The target is nucleic acid binding protein 2 from Sarcopterygii.

Target sequence: LLKMTTETFVKDIKPGLKNLNVIFIVLETEQRNISKTKDGHEVRTCKVADKTGSINISVWDDIGSLIQPGDIIRLTKGYASVFKGCLTLYTGRGGDLQKIGE

Starting minibinder: GSSISYIKEYANNLRLRIFIFYINQQIKELKKLKKDGDKGKKKKKKKKALKKLLKKIAKVARKVLKRIEKKTKNKKMVKKLKKLIKEAEKLLKD

The two are predicted to dock like this:
């Protein structure tokens, strides 16, 4: 029964999808153009990939500063939306973004 | 050692396994697309996109190897990943 939920491939992610579970390789991290929310939290855009494609992910505060190219990360309960013309993933309510093995 | 050192070795092995799996699957798919030839714009575009993705993943894989190669006990996986990166780079030249 635990195998009833499968990981989503990047190629299948479309705007508006929710409850996404995805494993990525980190390709690039934003080091200098860090955005801030109205609440003052730092947000970085990273480029990530699986075997099917690449996509942007918006990463908050502490985890964003710890991610480097080549890390493996897992998004749970993510959602997809367009930001500045680019399909971007976010951590949804009750979701998480983890470095695998850290 | 500590349990933290075992966790870090597990993480490095997982990184190696994921890169090996993704690159191997991408090589297989690219070979399949090359064997079929350029059968229309859709397959040509798919082949081009896959080549671009494989190039990026292979580049990052080389960076990971530089970081962990001397730190990991799993020399077999390191050797396998090196071989797959070389195979990918050869395939990208074709």
């Amino acid at each position: 029964l635990l195998k009833m939920t499968t990981e989503t491939f990047v190629k299948d992610i479309k705007p508006g999808l929710k409850n996404l579970n995805v494993i990525f390789i980190v390709l690039e991290t934003e080091q200098r153009n860090i955005s801030k929310t109205k609440d003052g939290h730092e947000v970085r855009t990273c480029k990530v990939a699986d075997k099917t494609g690449s996509i942007n992910i918006s990463v908050w505060d502490d985890i964003g500063s710890l991610i480097q190219p080549g890390d493996i990360i897992r998004l749970t309960k993510g959602y997809a939306s367009v930001f500045k013309g680019c399909l971007t993933l976010y951590t949804g309510r009750g979701g998480d973004l983890q470095k695998i093995g850290e | 050692g500590s349990s933290i050192s075992y966790i870090k070795e597990y993480a490095n092995n997982l990184r190696l396994r994921i890169f090996i799996f993704y690159i191997n699957q991408q090589i297989k798919e690219l070979k399949k697309l090359k064997k079929d030839g350029d059968k229309g714009k859709k397959k040509k575009k798919k082949k081009k996109a896959l080549k671009k993705l494989l190039k990026k993943i292979a580049k990052v894989a080389r960076k990971v190897l530089k970081r962990i190669e001397k730190k990991t006990k799993n020399k077999k996986m390191v050797k396998k990943l090196k071989k797959l990166i070389k195979e990918a780079e050869k395939l990208l030249k074709d």

All structures and effects on binding here come from computed models of the complex, not from measurements.

The first candidate changes the binder's Tyr6 to Glu, Arg15 to Ala and Tyr22 to Phe, all in helix 1. This variant should bind much less tightly than the starting design, which remains the template for further substitutions. Tyr6 has no steady partner, but Arg15 forms salt bridges with target Asp71 and Glu102, and Tyr22 rests against target Ile25, Asp50 and Lys51. The variant cannot be placed reliably. The lost salt bridges are a reasonable suspect, though no substitution is tested alone.

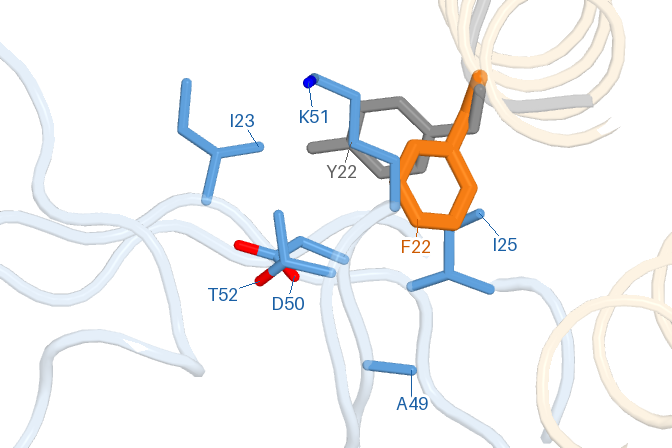
Tyr22 to Phe, overlaid on the template's pose, with the old side chain gray, the new one orange, and target Ile23, Ile25 and Ala49 through Thr52 blue. The close-ups each come from a single predicted structure, whose polar contacts are dashed; the text counts only contacts that most of the models share.

Changing binder Phe19 to Asn in helix 1 probably leaves binding far weaker. The phenyl ring covers target Ile25 and Gly70, and without it no dependable binding position emerges. A small polar amide seems a poor match for that nonpolar patch.

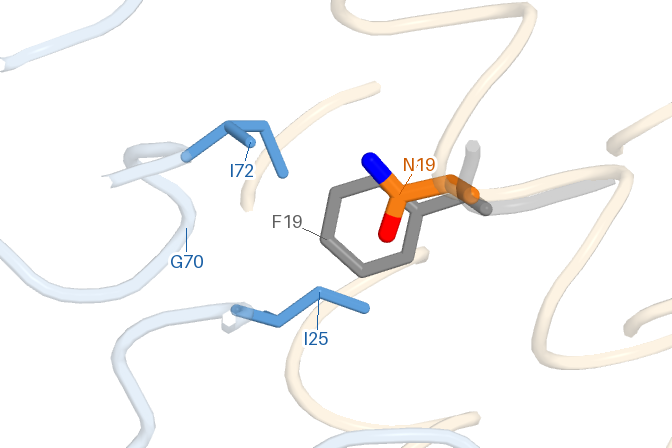
Phe19 to Asn beside target Ile25, Gly70 and Ile72.

After binder Ile7 to Leu, Ala11 to Leu and Phe21 to Trp, the modelled interface is plausibly less stable. Leu7 reaches target Leu2, and Leu11 meets target Ile72 and Ile100 in place of Gly101. Trp21 keeps the contact with target Lys51, hydrogen bonds to its backbone and extends over Thr52 and Gly53. But the binder shifts, and its Arg15 loses the salt bridge to target Glu102 while its Ile18 and Tyr22 lose some packing. The new contacts may not repay those losses.

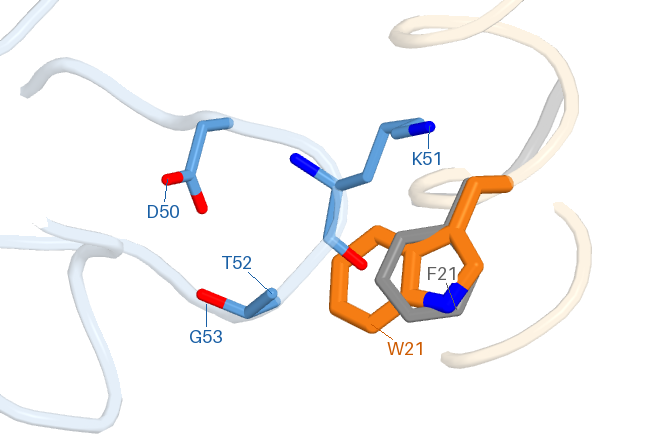
Phe21 to Trp beside target Asp50 through Gly53.

The variant with binder Ile18 to Met should bind less tightly than the template. Isoleucine sits against the target's hydrophobic Ile25 and Ile72, whereas methionine lies against target Asp50 in a shifted pose. Binder Arg15 again loses its salt bridge to target Glu102. A compact, branched side chain may seat helix 1 better than a long, flexible one.

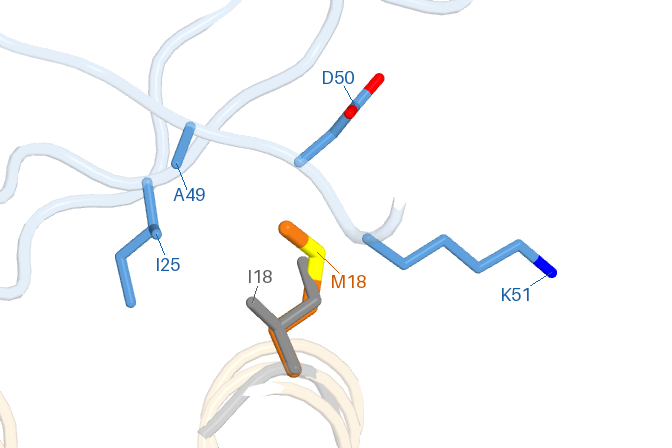
Ile18 to Met beside target Ile25, Ala49, Asp50 and Lys51.

Together, binder Phe19 to Gln, Lys93 to Ala and Asp94 to Gln are predicted to weaken binding greatly, with no trustworthy pose. The two C-terminal residues have no lasting contact with the target, so suspicion falls on replacing the ring over target Ile25 and Gly70 with another amide.

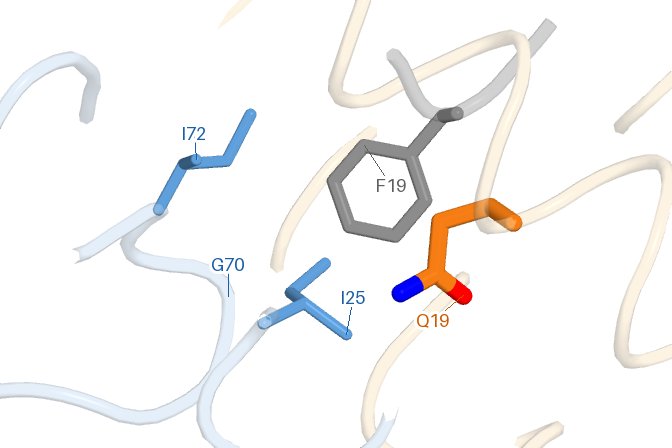
Phe19 to Gln beside target Ile25, Gly70 and Ile72.

With binder Tyr22 to Gln, the computed interface is far more stable. Where tyrosine leans on target Ile25, Asp50 and Lys51, glutamine hydrogen bonds to the backbone of target Asp50 and Gly53. The binder moves, bringing its Leu14 onto target Ile72 and its Arg15 onto target Ile25, although its Gln26 gives up a hydrogen bond to target Lys51. A slim amide seems to suit this exposed backbone better than a bulky ring. This candidate becomes the template.

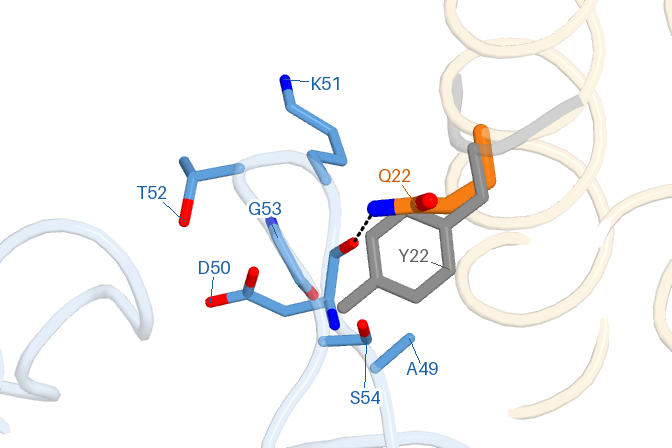
Tyr22 to Gln beside target Ala49 through Ser54, with the old binder overlaid on the new pose.

A variant combining binder Glu9 to Asp, Ile18 to Thr and Phe19 to Gln should bind far less tightly than this template. Glu9 has no regular partner, but Ile18 and Phe19 both cover target Ile25, with Ile18 also reaching target Asp50. Making both more polar likely strips away that hydrophobic cover, and the model finds no convincing arrangement.

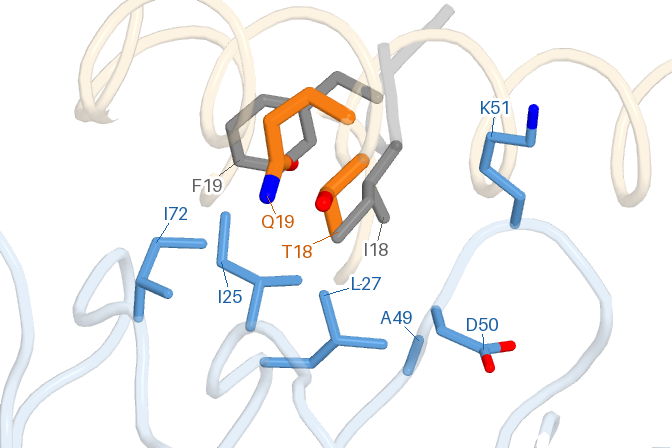
Ile18 to Thr and Phe19 to Gln near target Ile25, Leu27, Asp50 and Ile72.

Binder Asn12 to Met, Phe19 to Gln and Gln26 to Ile probably leave binding much weaker. Of the original residues, only Phe19 steadily touches the target, at Ile25. The pose is uncertain, and adding hydrophobic side chains elsewhere on the helix apparently cannot replace the ring.

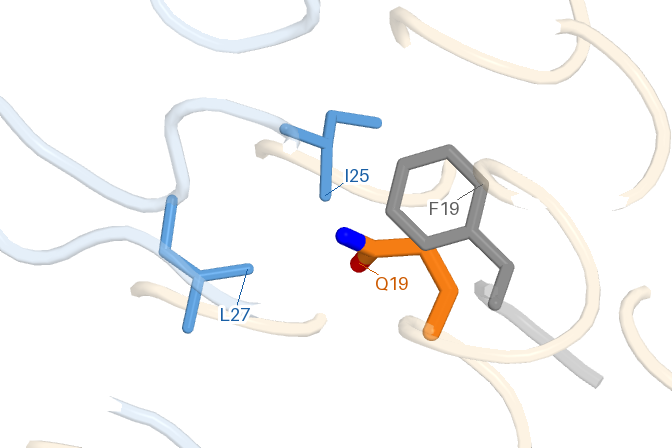
Phe19 to Gln beside target Ile25 and Leu27.

After Ile57 to Val in the binder's helix 2, the predicted interface is about as stable as before. Both branched side chains touch target Leu27, so the extra carbon seems to matter little. The template keeps Ile57.

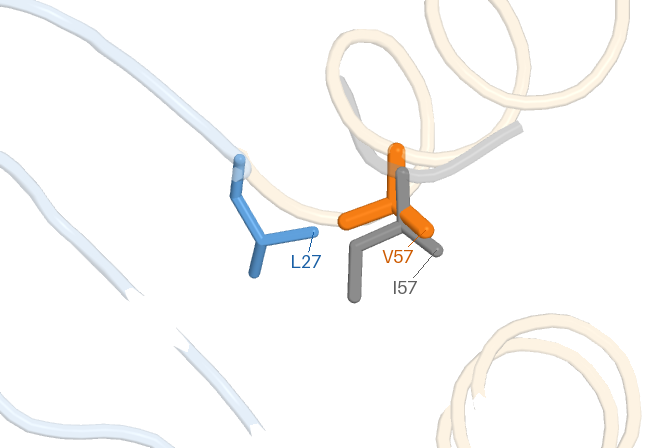
Ile57 to Val beside target Leu27.

The variant with binder Arg15 to Leu should bind much less tightly. In the template, arginine lies along target Ile25 and Ile72 and hydrogen bonds to the backbone of target Gly70. Leucine is greasy but lacks both the reach and the polar tip, which may explain why no reliable pose appears.

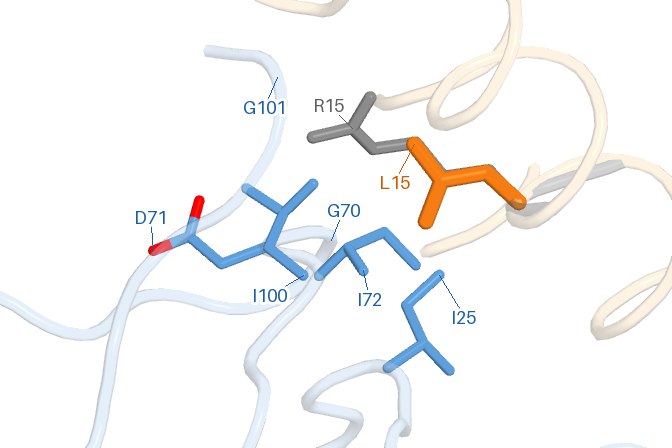
Arg15 to Leu near target Ile25, Gly70, Asp71 and Ile72.

Changing binder Tyr6 to Phe, Lys8 to Glu and Arg15 to Gln is expected to loosen binding sharply. Tyr6 makes no consistent contact, while Lys8 touches target Gly101. The variant's placement is unclear, but removing two positive charges and adding a negative one may sit badly near the target's acidic Asp71 and Glu102.

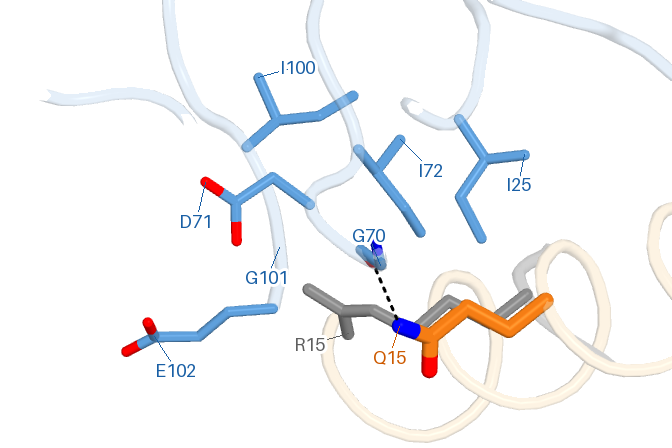
Arg15 to Gln near target Ile25, Gly70 through Ile72, and Ile100 through Glu102.

With binder Ala11 to Arg, Gln26 to Ile and Lys56 to Glu, the modelled interface is plausibly more stable. Arg11 keeps alanine's contact with target Ile100 and adds a salt bridge to target Glu102. Ile26 settles against target Lys51, where glutamine had no steady hold. On helix 2, Glu56 trades lysine's salt bridge with target Glu28 for one with target Lys47 and touches target Leu27, though it lies near Glu28's like charge. The pose shifts, moving binder Arg15 onto the target's C-terminus. No single substitution can take the credit, and all three enter the template.

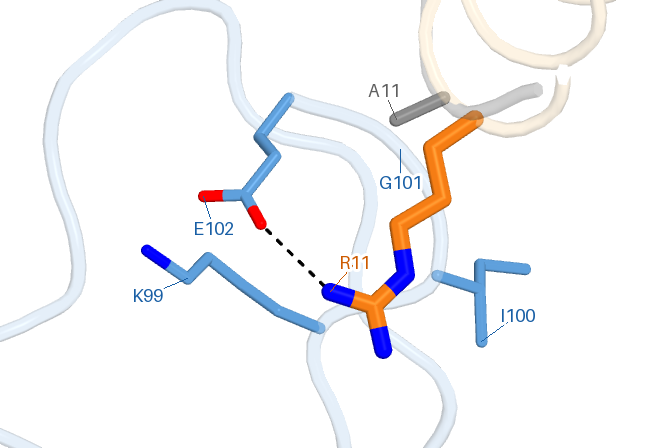
Ala11 to Arg beside target Lys99 through Glu102.

On this template, the variant with binder Arg15 to Leu should bind far less tightly. Leucine still touches target Ile72 but gives up arginine's contacts with target Gly101 and Glu102, including a backbone hydrogen bond. Binder Ile18 also comes off target Ile25. A new salt bridge from binder Arg67 to target Asp71 apparently does not compensate.

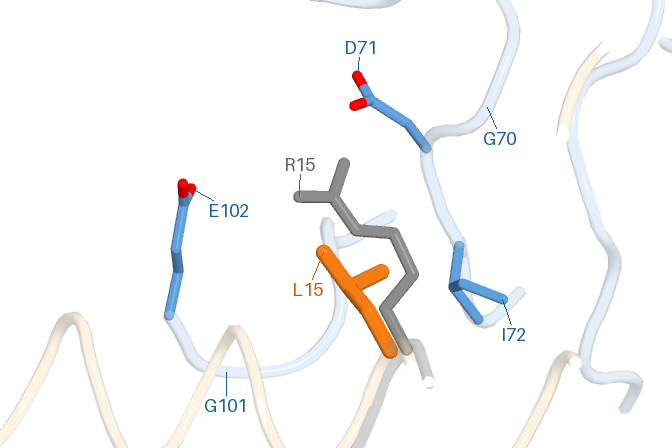
Arg15 to Leu beside target Gly70 through Ile72, Gly101 and Glu102.

Leu53 to Gln in the binder's helix 2 probably leaves binding far weaker. Leucine nestles against the target turn formed by Lys51, Thr52 and Gly53, while the glutamine variant has no well-defined position. The two are similar in size, so polarity is the likelier problem.

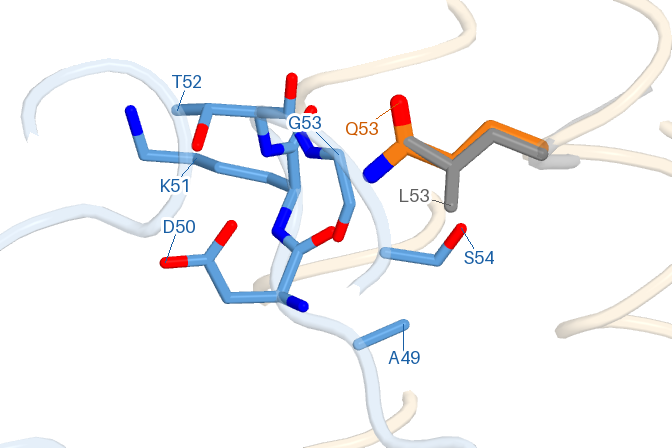
Leu53 to Gln beside target Ala49 through Ser54.

After binder Lys8 to Arg, Arg15 to Leu and Phe19 to Gln, the interface is predicted to be much less stable, and its geometry is uncertain. Lys8 has no steady partner in this template. The other substitutions remove both the arginine reaching target Glu102 and the ring over target Ile25, side chains that are each costly to replace alone.

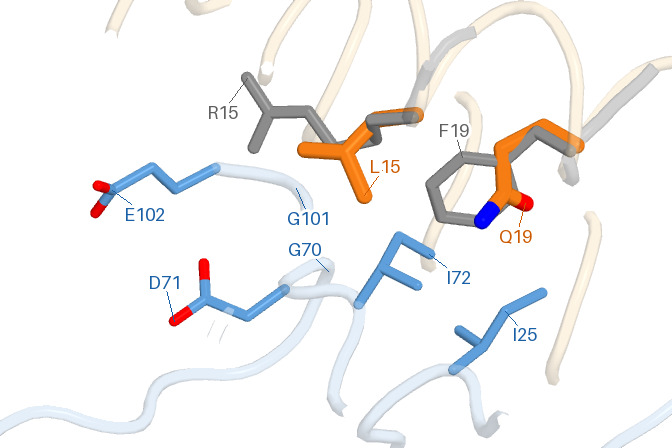
Arg15 to Leu and Phe19 to Gln near target Ile25, Gly70, Ile72 and Glu102.

The variant with binder Gln22 to Leu should bind less tightly than the template. Leucine touches the same target residues, Ile25, Asp50 and Lys51, but cannot make glutamine's hydrogen bond, which in this template goes to the Lys51 backbone. Binder Arg15 also loses packing and its bond to the target's backbone. Filling the space seems to be only part of Gln22's job.

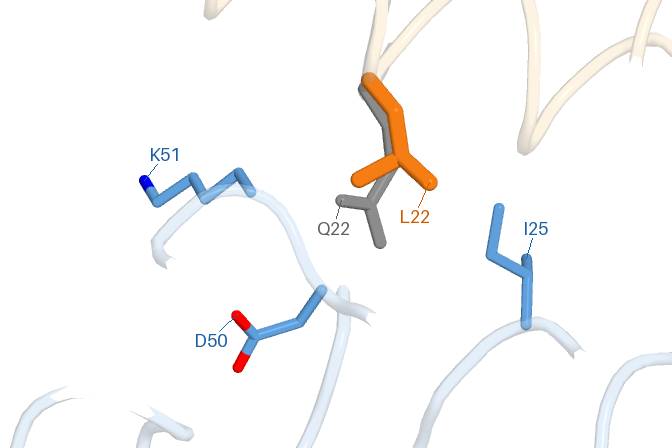
Gln22 to Leu beside target Ile25, Asp50 and Lys51.

Gly1 to Ser probably leaves the binder holding on about as tightly. Neither residue consistently reaches the target from the binder's N-terminus, and the template keeps glycine.

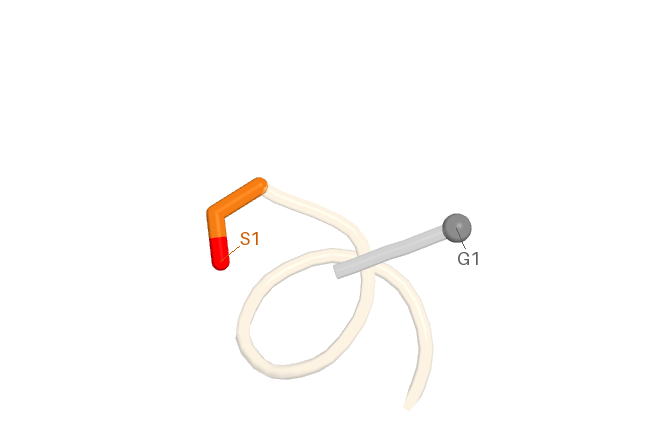
Gly1 to Ser, with no target residue close enough to draw.

With binder Leu53 to His, the computed interface is far less stable. No credible pose replaces the one with leucine against target Lys51, Thr52 and Gly53. Like glutamine, histidine is more polar than leucine, suggesting that this turn prefers a nonpolar partner.

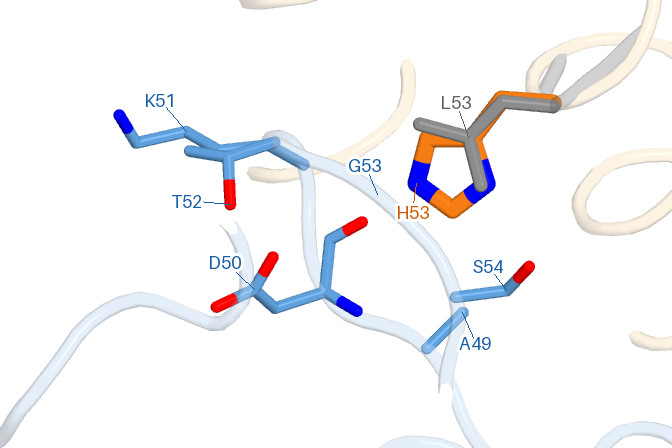
Leu53 to His beside target Ala49 through Ser54.

The best design overall carries Ala11 to Arg, Tyr22 to Gln, Gln26 to Ile and Lys56 to Glu. It is predicted to bind far better than the starting design, with a confidently modelled interface.

Final sequence: GSSISYIKEYRNNLRLRIFIFQINQIIKELKKLKKDGDKGKKKKKKKKALKKLLKEIAKVARKVLKRIEKKTKNKKMVKKLKKLIKEAEKLLKD

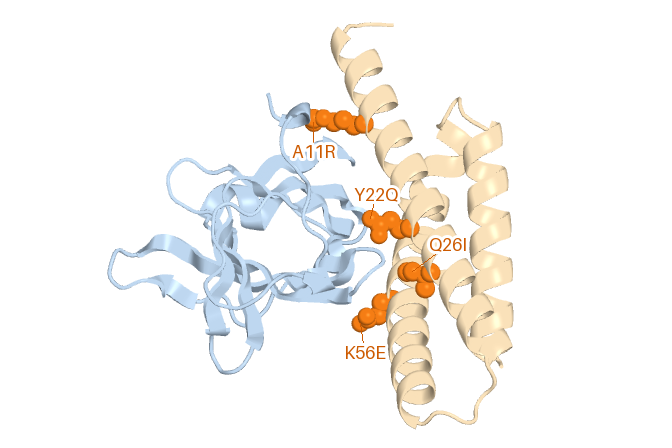
The whole final complex, with the target pale blue, the binder pale orange and the side chains that differ from the start as orange spheres.

The predictions favor a binder with a hydrophobic center and well-placed polar groups on either side. On helix 1, branched Ile18 and aromatic Phe19 cover the target patch of Ile25, Gly70 and Ile72. To one side, binder Gln22 offers an amide to the target's backbone around Lys51, faring better than either tyrosine or leucine. To the other, binder Arg15 combines a long stem for packing with hydrogen bonding at the target's C-terminus. On helix 2, the models favor nonpolar Leu53 against the target's Lys51 turn, while binder position 57 accepts isoleucine or valine in the template tested. Binder Arg11, Ile26 and Glu56 are favored as a set, meeting target Glu102, Lys51 and Lys47 respectively.

The predictions argue against polar residues at binder positions 19 and 53, methionine at 18, and shorter, uncharged replacements for Arg15. They also warn against adding bulk to helix 1 when its new contacts come at the expense of the central packing.